The starting design is an 88-residue minibinder that rests its third and fourth helices, and the loop between them, against a helical surface of a DUF6664 domain-containing protein from Paenibacillaceae. All structures and binding outcomes here are computed, not measured.

Target sequence: MEKECWQQLEQVFDDLDNEVTRRLRNEEAYMMWVQRRVEIQLQHPFIKGMMDGDAGVFPSDQDYQAWLEVQKTLDETIRMERMALYWQGHADCYAYLKKIGAL

Starting binder: MSEREREIRERQRRRAEEVLREIERAGFDNEEAVAELLSELAADYAEDYPGVDPARAAELLGGFHDDTLISAQELLYILDVVANYLLQ

Predicted starting complex, target first:
């Protein structure tokens, strides 16, 4: 596999990733996690700062618990993104096989 | 949801779609244009909800937008959260 083939595959993946993520942003289940992540950051400015790349020591146990909950919201959205990409790969394979007459 | 609430939400969605298209035309890296367009959206949104300060809503919305492609629905969901925060 030449370097040019890998670059083309990476571009195709980036386009697919963007398209899948854009579609997920219209799903209530996905956006409920996004909304929760925003809520936590509004209520905990220290956590917002950490999400933006600041460093520091947690000021309270409540801030540490909020950090854990933010991480859960990230994990949940990443899981949904990975699942959507996985199934998009199957749908694309099916469409390709149908196009060439193998189905 | 009542019929009036559906009508408001549909207008809000259309407005968010317009703003997103203008951001895409200006480019997401055009920070001044993006901030101005988000301020316009926040101001329009605040007209529907007394007590929501449009300048503060615009500032908070901007803090959650800058790093991703977003949909009109995402903009409205974030504004809902921001508005609830500002009203407490």

On binder helix 3, L60 meets target L42, F64 lies against target V38, Q41, L42 and K48, and the G63 backbone hydrogen-bonds to that lysine. Loop residue I70 touches target R25. On helix 4, E74 forms a salt bridge with the same arginine, while Y77, I78, V81 and Y85 line the target from M31 to L42. Each variant is compared with the parent sequence, meaning the best design so far.

What does V81A/Y85Q do?

Prediction: The pair is expected to hurt binding greatly. Binder V81 contacts target Q35, V38 and E39, and Y85 covers target L42, but the variant cannot be placed reliably. Lost nonpolar surface is a likely cause, though neither replacement is tested alone.

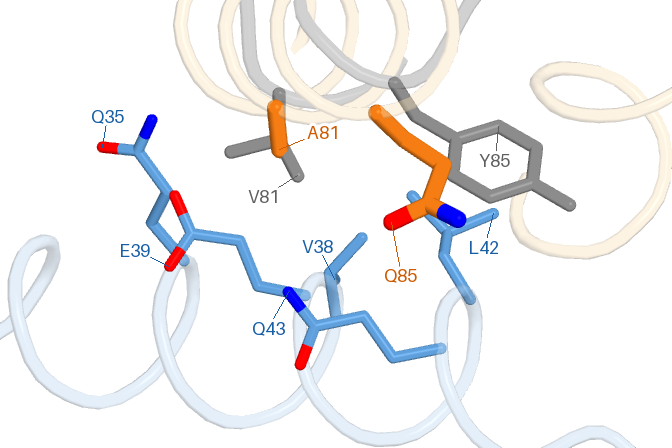
V81A/Y85Q, with old side chains in gray, new ones in orange, and target Q35, V38, E39, L42 and Q43 in blue. Throughout, dashed lines are the polar contacts of just the one model drawn; only those that persist from model to model count as bonds in the text.

How does T68P/L69R fare?

Prediction: It is expected to help, and becomes the parent sequence. In the loop, L69 has no stable partner, whereas R69 forms a salt bridge with target D17, hydrogen-bonds to N18 and touches T21. Binder D67 also gains a salt bridge to target R25. These gains probably outweigh placing R69 near that positive charge. T68 only grazes the target and P68 makes no lasting contact, though proline might stiffen the loop.

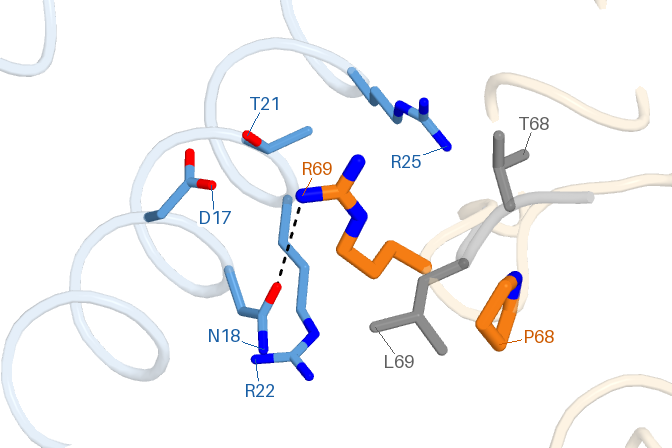
T68P/L69R beside target D17, N18, T21, R22 and R25.

What follows from F64Q/Y77H?

Prediction: A large loss of binding is expected. Binder F64 covers the target patch around V38 and L42, and Y77 lies against target M31 and Q35. With smaller, more polar side chains on both helices, no dependable arrangement emerges, perhaps because too little hydrophobic surface is buried.

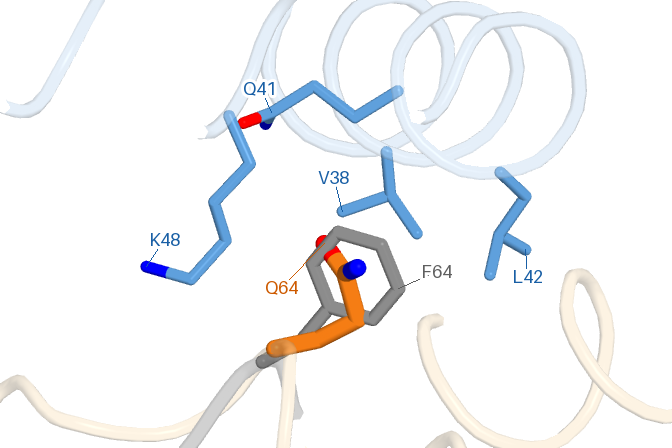
F64Q beside target V38, Q41, L42 and K48.

What about Y77L?

Prediction: This replacement is expected to help greatly and is carried forward. Leucine keeps the contacts with target M31 and Q35 while giving up a backbone hydrogen bond to Q35. Nearby, binder Q73 now reaches target M31, and binder E74 reaches target V34. A compact hydrophobic side chain may let helix 4 settle better than the tyrosine ring does.

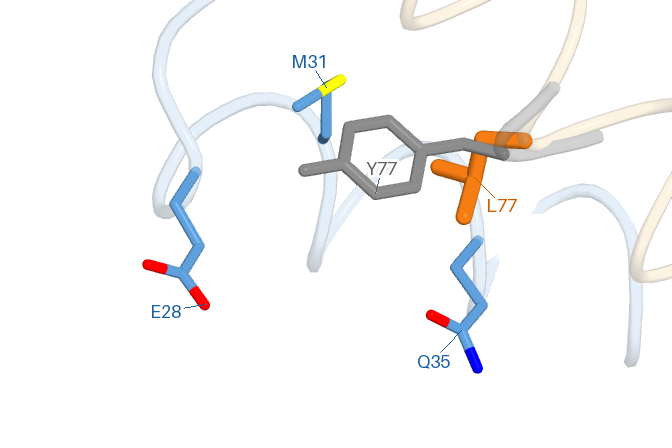
Y77L with target E28, M31 and Q35.

How does R69G/Q73E compare?

Prediction: It is expected to hurt badly. G69 makes a backbone hydrogen bond to target R25 but cannot replace the salt bridge to D17, and E73, on helix 4, loses target M31. The parent's hydrogen bonds from binder S71 to target R25 and N26 also disappear, suggesting that the whole loop shifts.

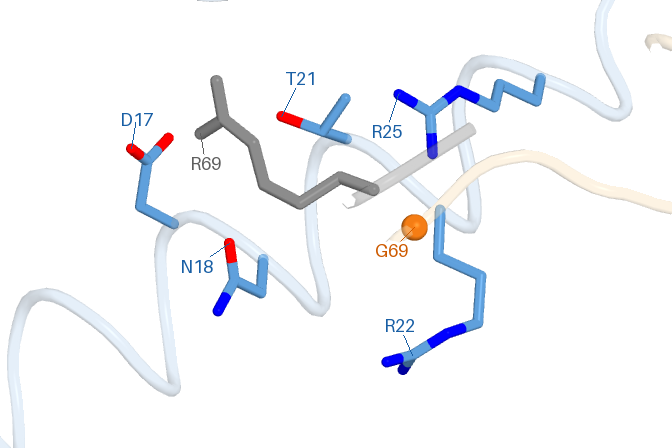
R69G near target D17, N18, T21, R22 and R25.

What happens with R69E/Q73M?

Prediction: Binding is expected to suffer greatly. E69 touches target N18 and makes a backbone hydrogen bond to R25, but the bridge to D17 is gone, and the two acids may repel. M73 only skims target R25 and N26 instead of resting on M31, and binder S71 loses its hydrogen bonds.

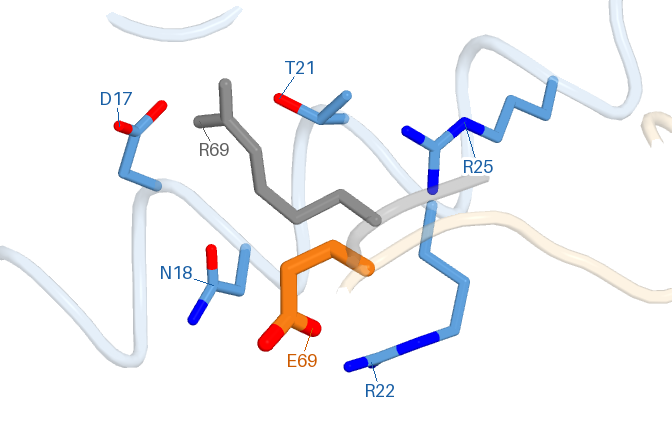
R69E near target D17, N18, T21, R22 and R25.

What is the effect of F64S/R69H?

Prediction: Together they are expected to hurt severely. Serine removes the ring covering target V38 and L42, while histidine is shorter than arginine and mostly uncharged, so probably a poorer partner for target D17. The variant has no reliable placement from which to separate these effects.

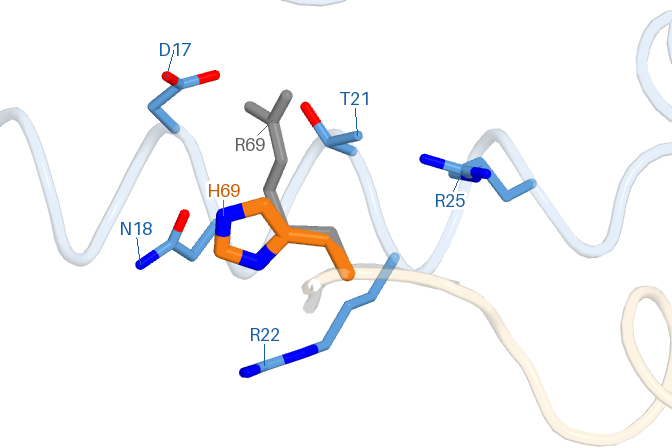
R69H overlaid on the parent's pose, with target D17, N18, T21, R22 and R25.

How does S71Y perform?

Prediction: This lone replacement is expected to hurt greatly. In the parent's loop, serine hydrogen-bonds to target N26 and the backbone of R25. With tyrosine, the binding geometry becomes uncertain. Its hydroxyl sits at the end of a bulky ring, probably too far out to do the same job.

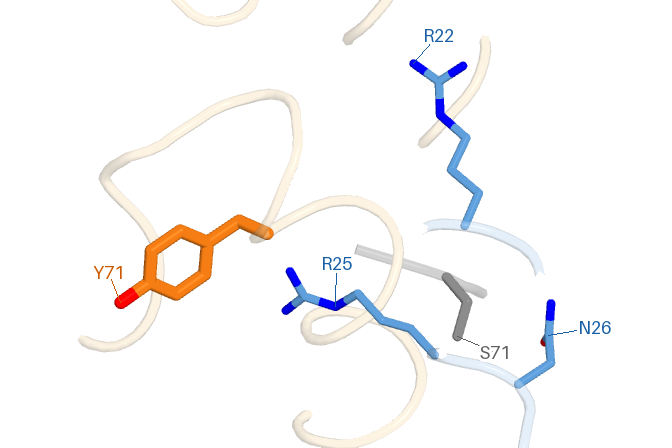
S71Y overlaid on the parent's pose, with target R22, R25 and N26.

What comes of L60V/I70Q?

Prediction: The pair is expected to hurt. On helix 3, the shorter valine hardly reaches target L42, and binder I78 also loses target V38. Loop position 70 only brushes target R25 before and after, so looser hydrophobic packing is the more visible explanation, although I70Q may contribute.

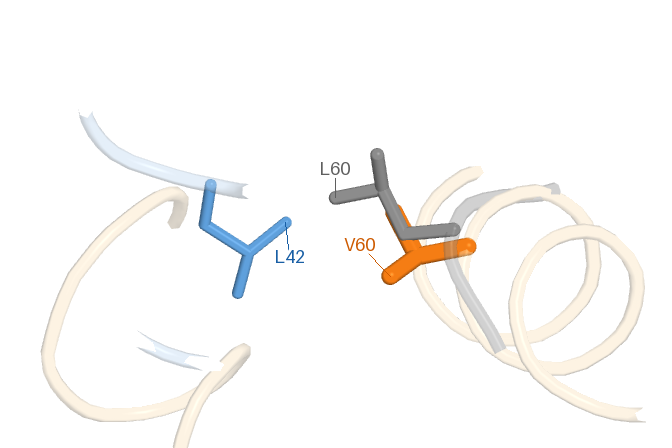
L60V next to target L42.

Where does R69L/E74Y stand?

Prediction: It is expected to hurt binding. L69 still touches target N18 and T21 and makes a backbone hydrogen bond to R25, while Y74 retains target V34. However, the salt bridges these positions make to target D17 and R25 vanish, along with binder S71's hydrogen bonds. Surface contact apparently does not make up for charge pairing here.

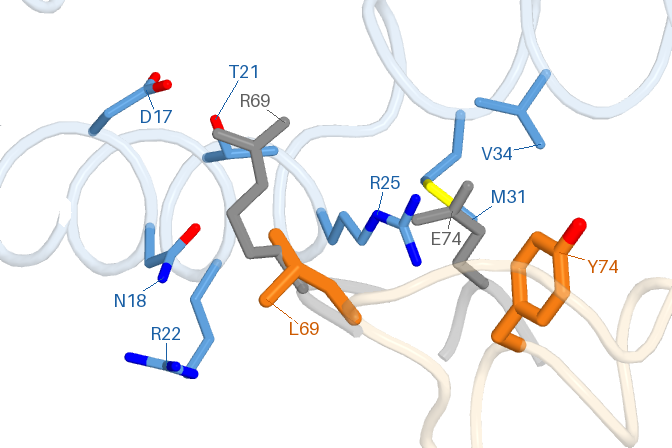
R69L/E74Y among target D17, N18, T21, R22, R25, M31 and V34.

What does S71L do?

Prediction: Much weaker binding is expected. Leucine's side chain cannot reproduce serine's hydrogen bonds at target R25 and N26, and the model finds no convincing fit. Taken with S71Y, this suggests that the loop has little room for bulk at this position.

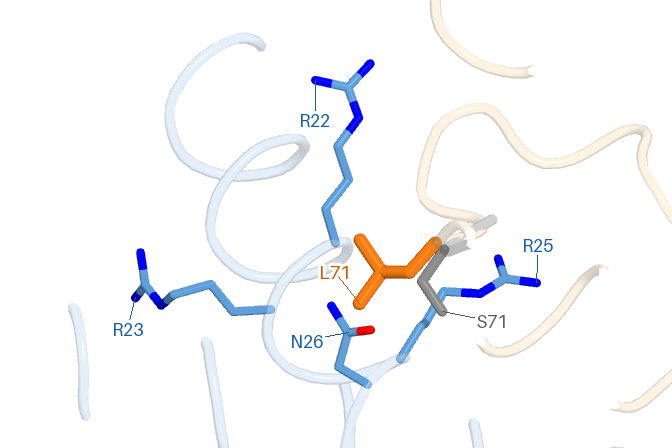
S71L overlaid on the parent's pose, with target R22, R23, R25 and N26.

How about L77P/V81A?

Prediction: These replacements are expected to hurt substantially. P77 still meets target M31 and Q35, adding a backbone hydrogen bond to the latter, but proline may distort helix 4. A81 keeps target V38 and loses Q35 and E39. Binder Q73 and Y85 gain contacts, yet binder R69 loses its bridge to target D17, suggesting a disturbance that reaches the loop.

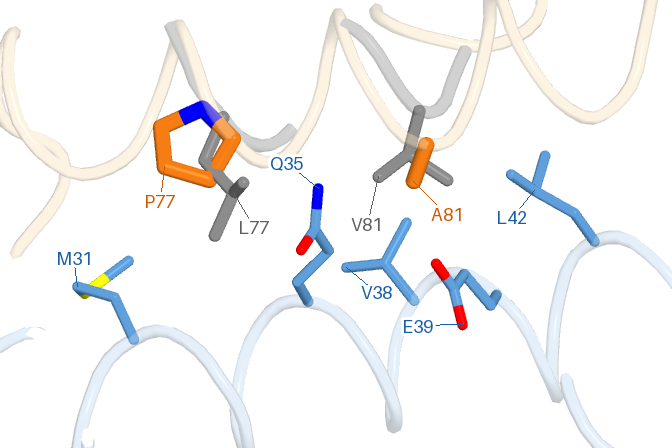
L77P/V81A facing target M31, Q35, V38, E39 and L42.

What results from R69E/E74M?

Prediction: The expected harm is large. M74 lies against target R25, M31 and V34 but cannot form glutamate's salt bridge. E69 loses target D17 and has only a backbone hydrogen bond to R25. New contacts from binder Q73 and V82 seem insufficient to offset the missing charge pairs and the hydrogen bonds lost from binder S71.

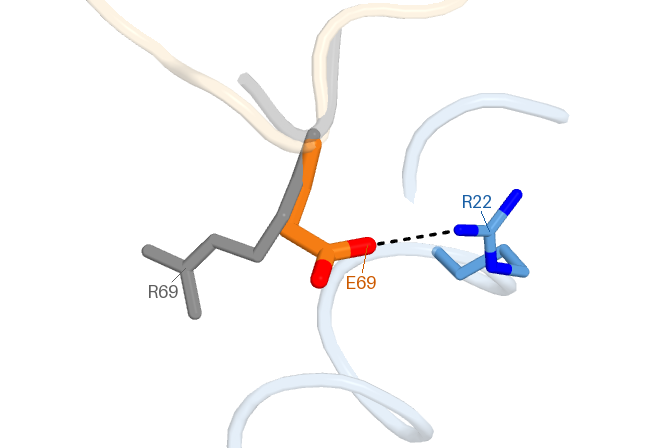
R69E near target R22, with the parent binder overlaid on the variant's pose.

How does F64V fare?

Prediction: It is expected to hurt greatly. Phenylalanine spans target V38, Q41, L42 and K48, and with valine the binder has no trustworthy placement. Because this replacement comes alone, it suggests that hydrophobicity is not enough at position 64 and that the ring's size and reach matter.

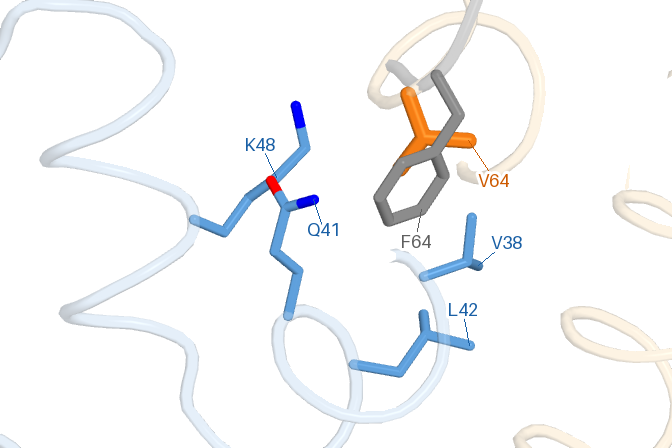
F64V overlaid on the parent's pose, with target V38, Q41, L42 and K48.

What happens with L77F/I78V?

Prediction: The combination is expected to hurt severely. In the parent, L77 meets target M31 and Q35 and I78 meets target V38, but the variant's position is unresolved. Adding a ring while shortening its neighbor may seat helix 4 unevenly, although either change could dominate.

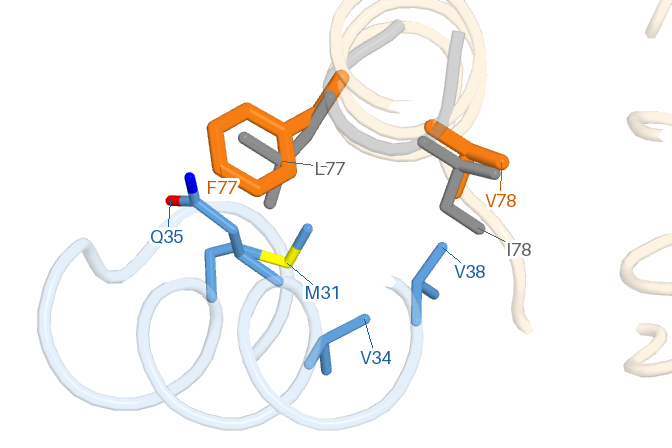
L77F/I78V with target M31, V34, Q35 and V38.

How does F64Q/L77S compare?

Prediction: Binding is expected to fall sharply. Q64 retains only target V38 from the patch that phenylalanine covers. S77 touches target Q35 and makes a backbone hydrogen bond to it, but leaves M31, as does binder Q73. Binder S71's hydrogen bonds go too. These smaller, polar side chains probably cover the hydrophobic surface poorly.

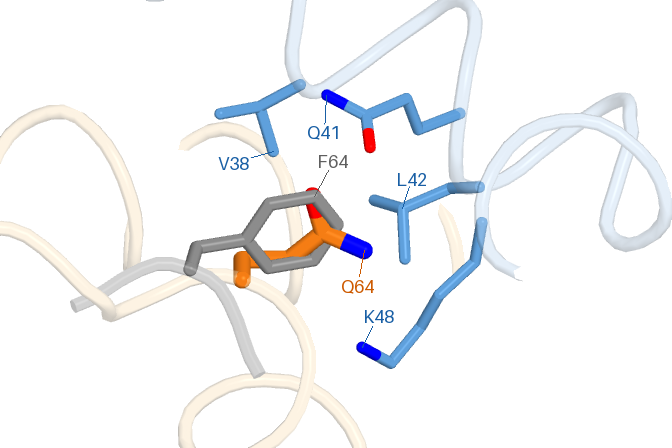
F64Q facing target V38, Q41, L42 and K48.

What is the effect of E24R/L77V?

Prediction: This variant is expected to hurt. Position 24, on binder helix 1, has no persistent target contact with either side chain. V77 meets target M31 and Q35 as leucine does, so the direct contacts explain little. Binder S71 loses target N26 and binder Q73 loses target M31, hinting at altered seating.

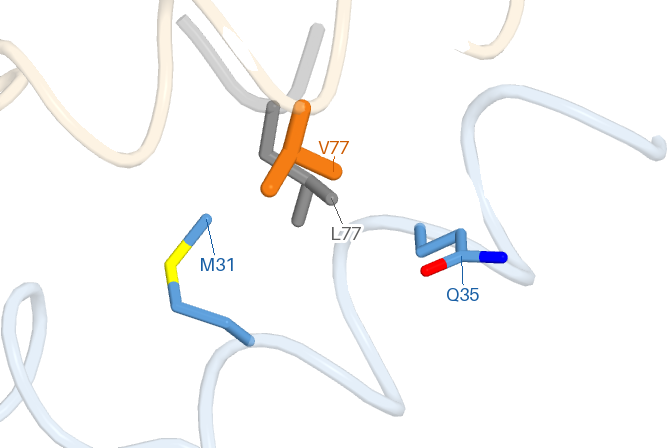
L77V beside target M31 and Q35.

What does Q73N/V82I do?

Prediction: It is expected to help, and both replacements are kept. On helix 4, the shorter N73 holds on to target M31 and adds a hydrogen bond to N26, while position 82 only grazes target L42 either way. Binder R69 also no longer sits near the like charge of target R25. The new bond and eased repulsion could explain the gain, but neither replacement is isolated.

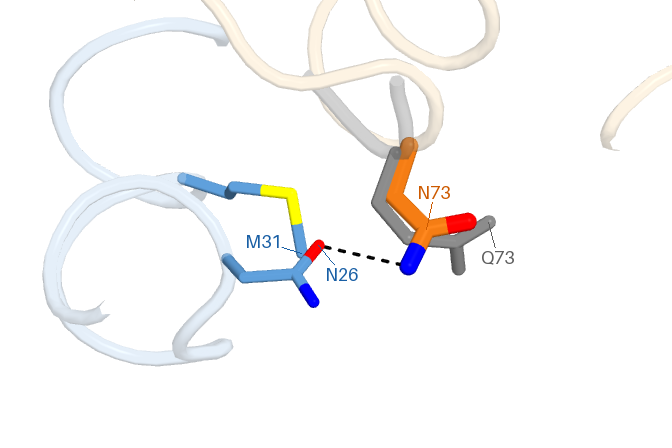
Q73N with target N26 and M31.

The best design overall carries T68P/L69R/Q73N/Y77L/V82I and is predicted to bind far better than the start, with a confidently modelled interface.

Final binder: MSEREREIRERQRRRAEEVLREIERAGFDNEEAVAELLSELAADYAEDYPGVDPARAAELLGGFHDDPRISANELLLILDVIANYLLQ

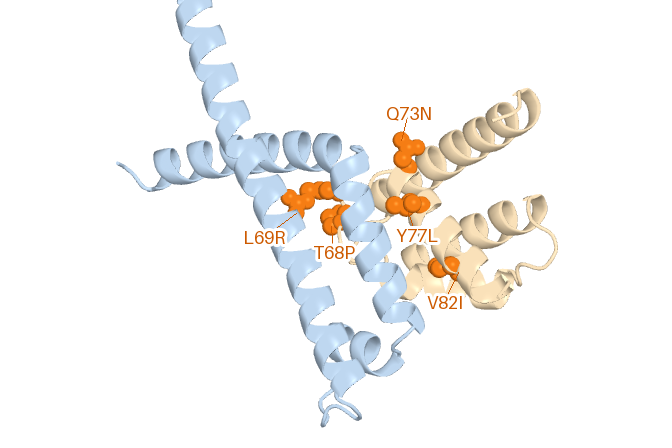
The final complex, with the target in pale blue, the binder in pale orange, and side chains that differ from the start as orange spheres.

Against this target, the predictions favor hydrophobic coverage of its M31, V34, V38 and L42. On the binder, the clearest preferences are a large ring, phenylalanine, at 64 and leucine at 77. Binder L60, I78, V81 and Y85 complete that surface and appear worth keeping, though they are changed only in paired replacements.

At the target's polar end, the predictions favor matched charges and short hydrogen-bonding side chains: binder R69 for target D17, binder D67 and E74 for target R25, a small serine at binder 71 for target R25 and N26, and probably asparagine at binder 73 for target N26.

They disfavor shrinking binder position 64 or putting a bulky residue at 71. With less certainty about individual causes, they also disfavor removing the charge at 69 or 74, reversing it at 69, trimming the hydrophobic side chains that face the target, and placing proline or a small polar residue at 77.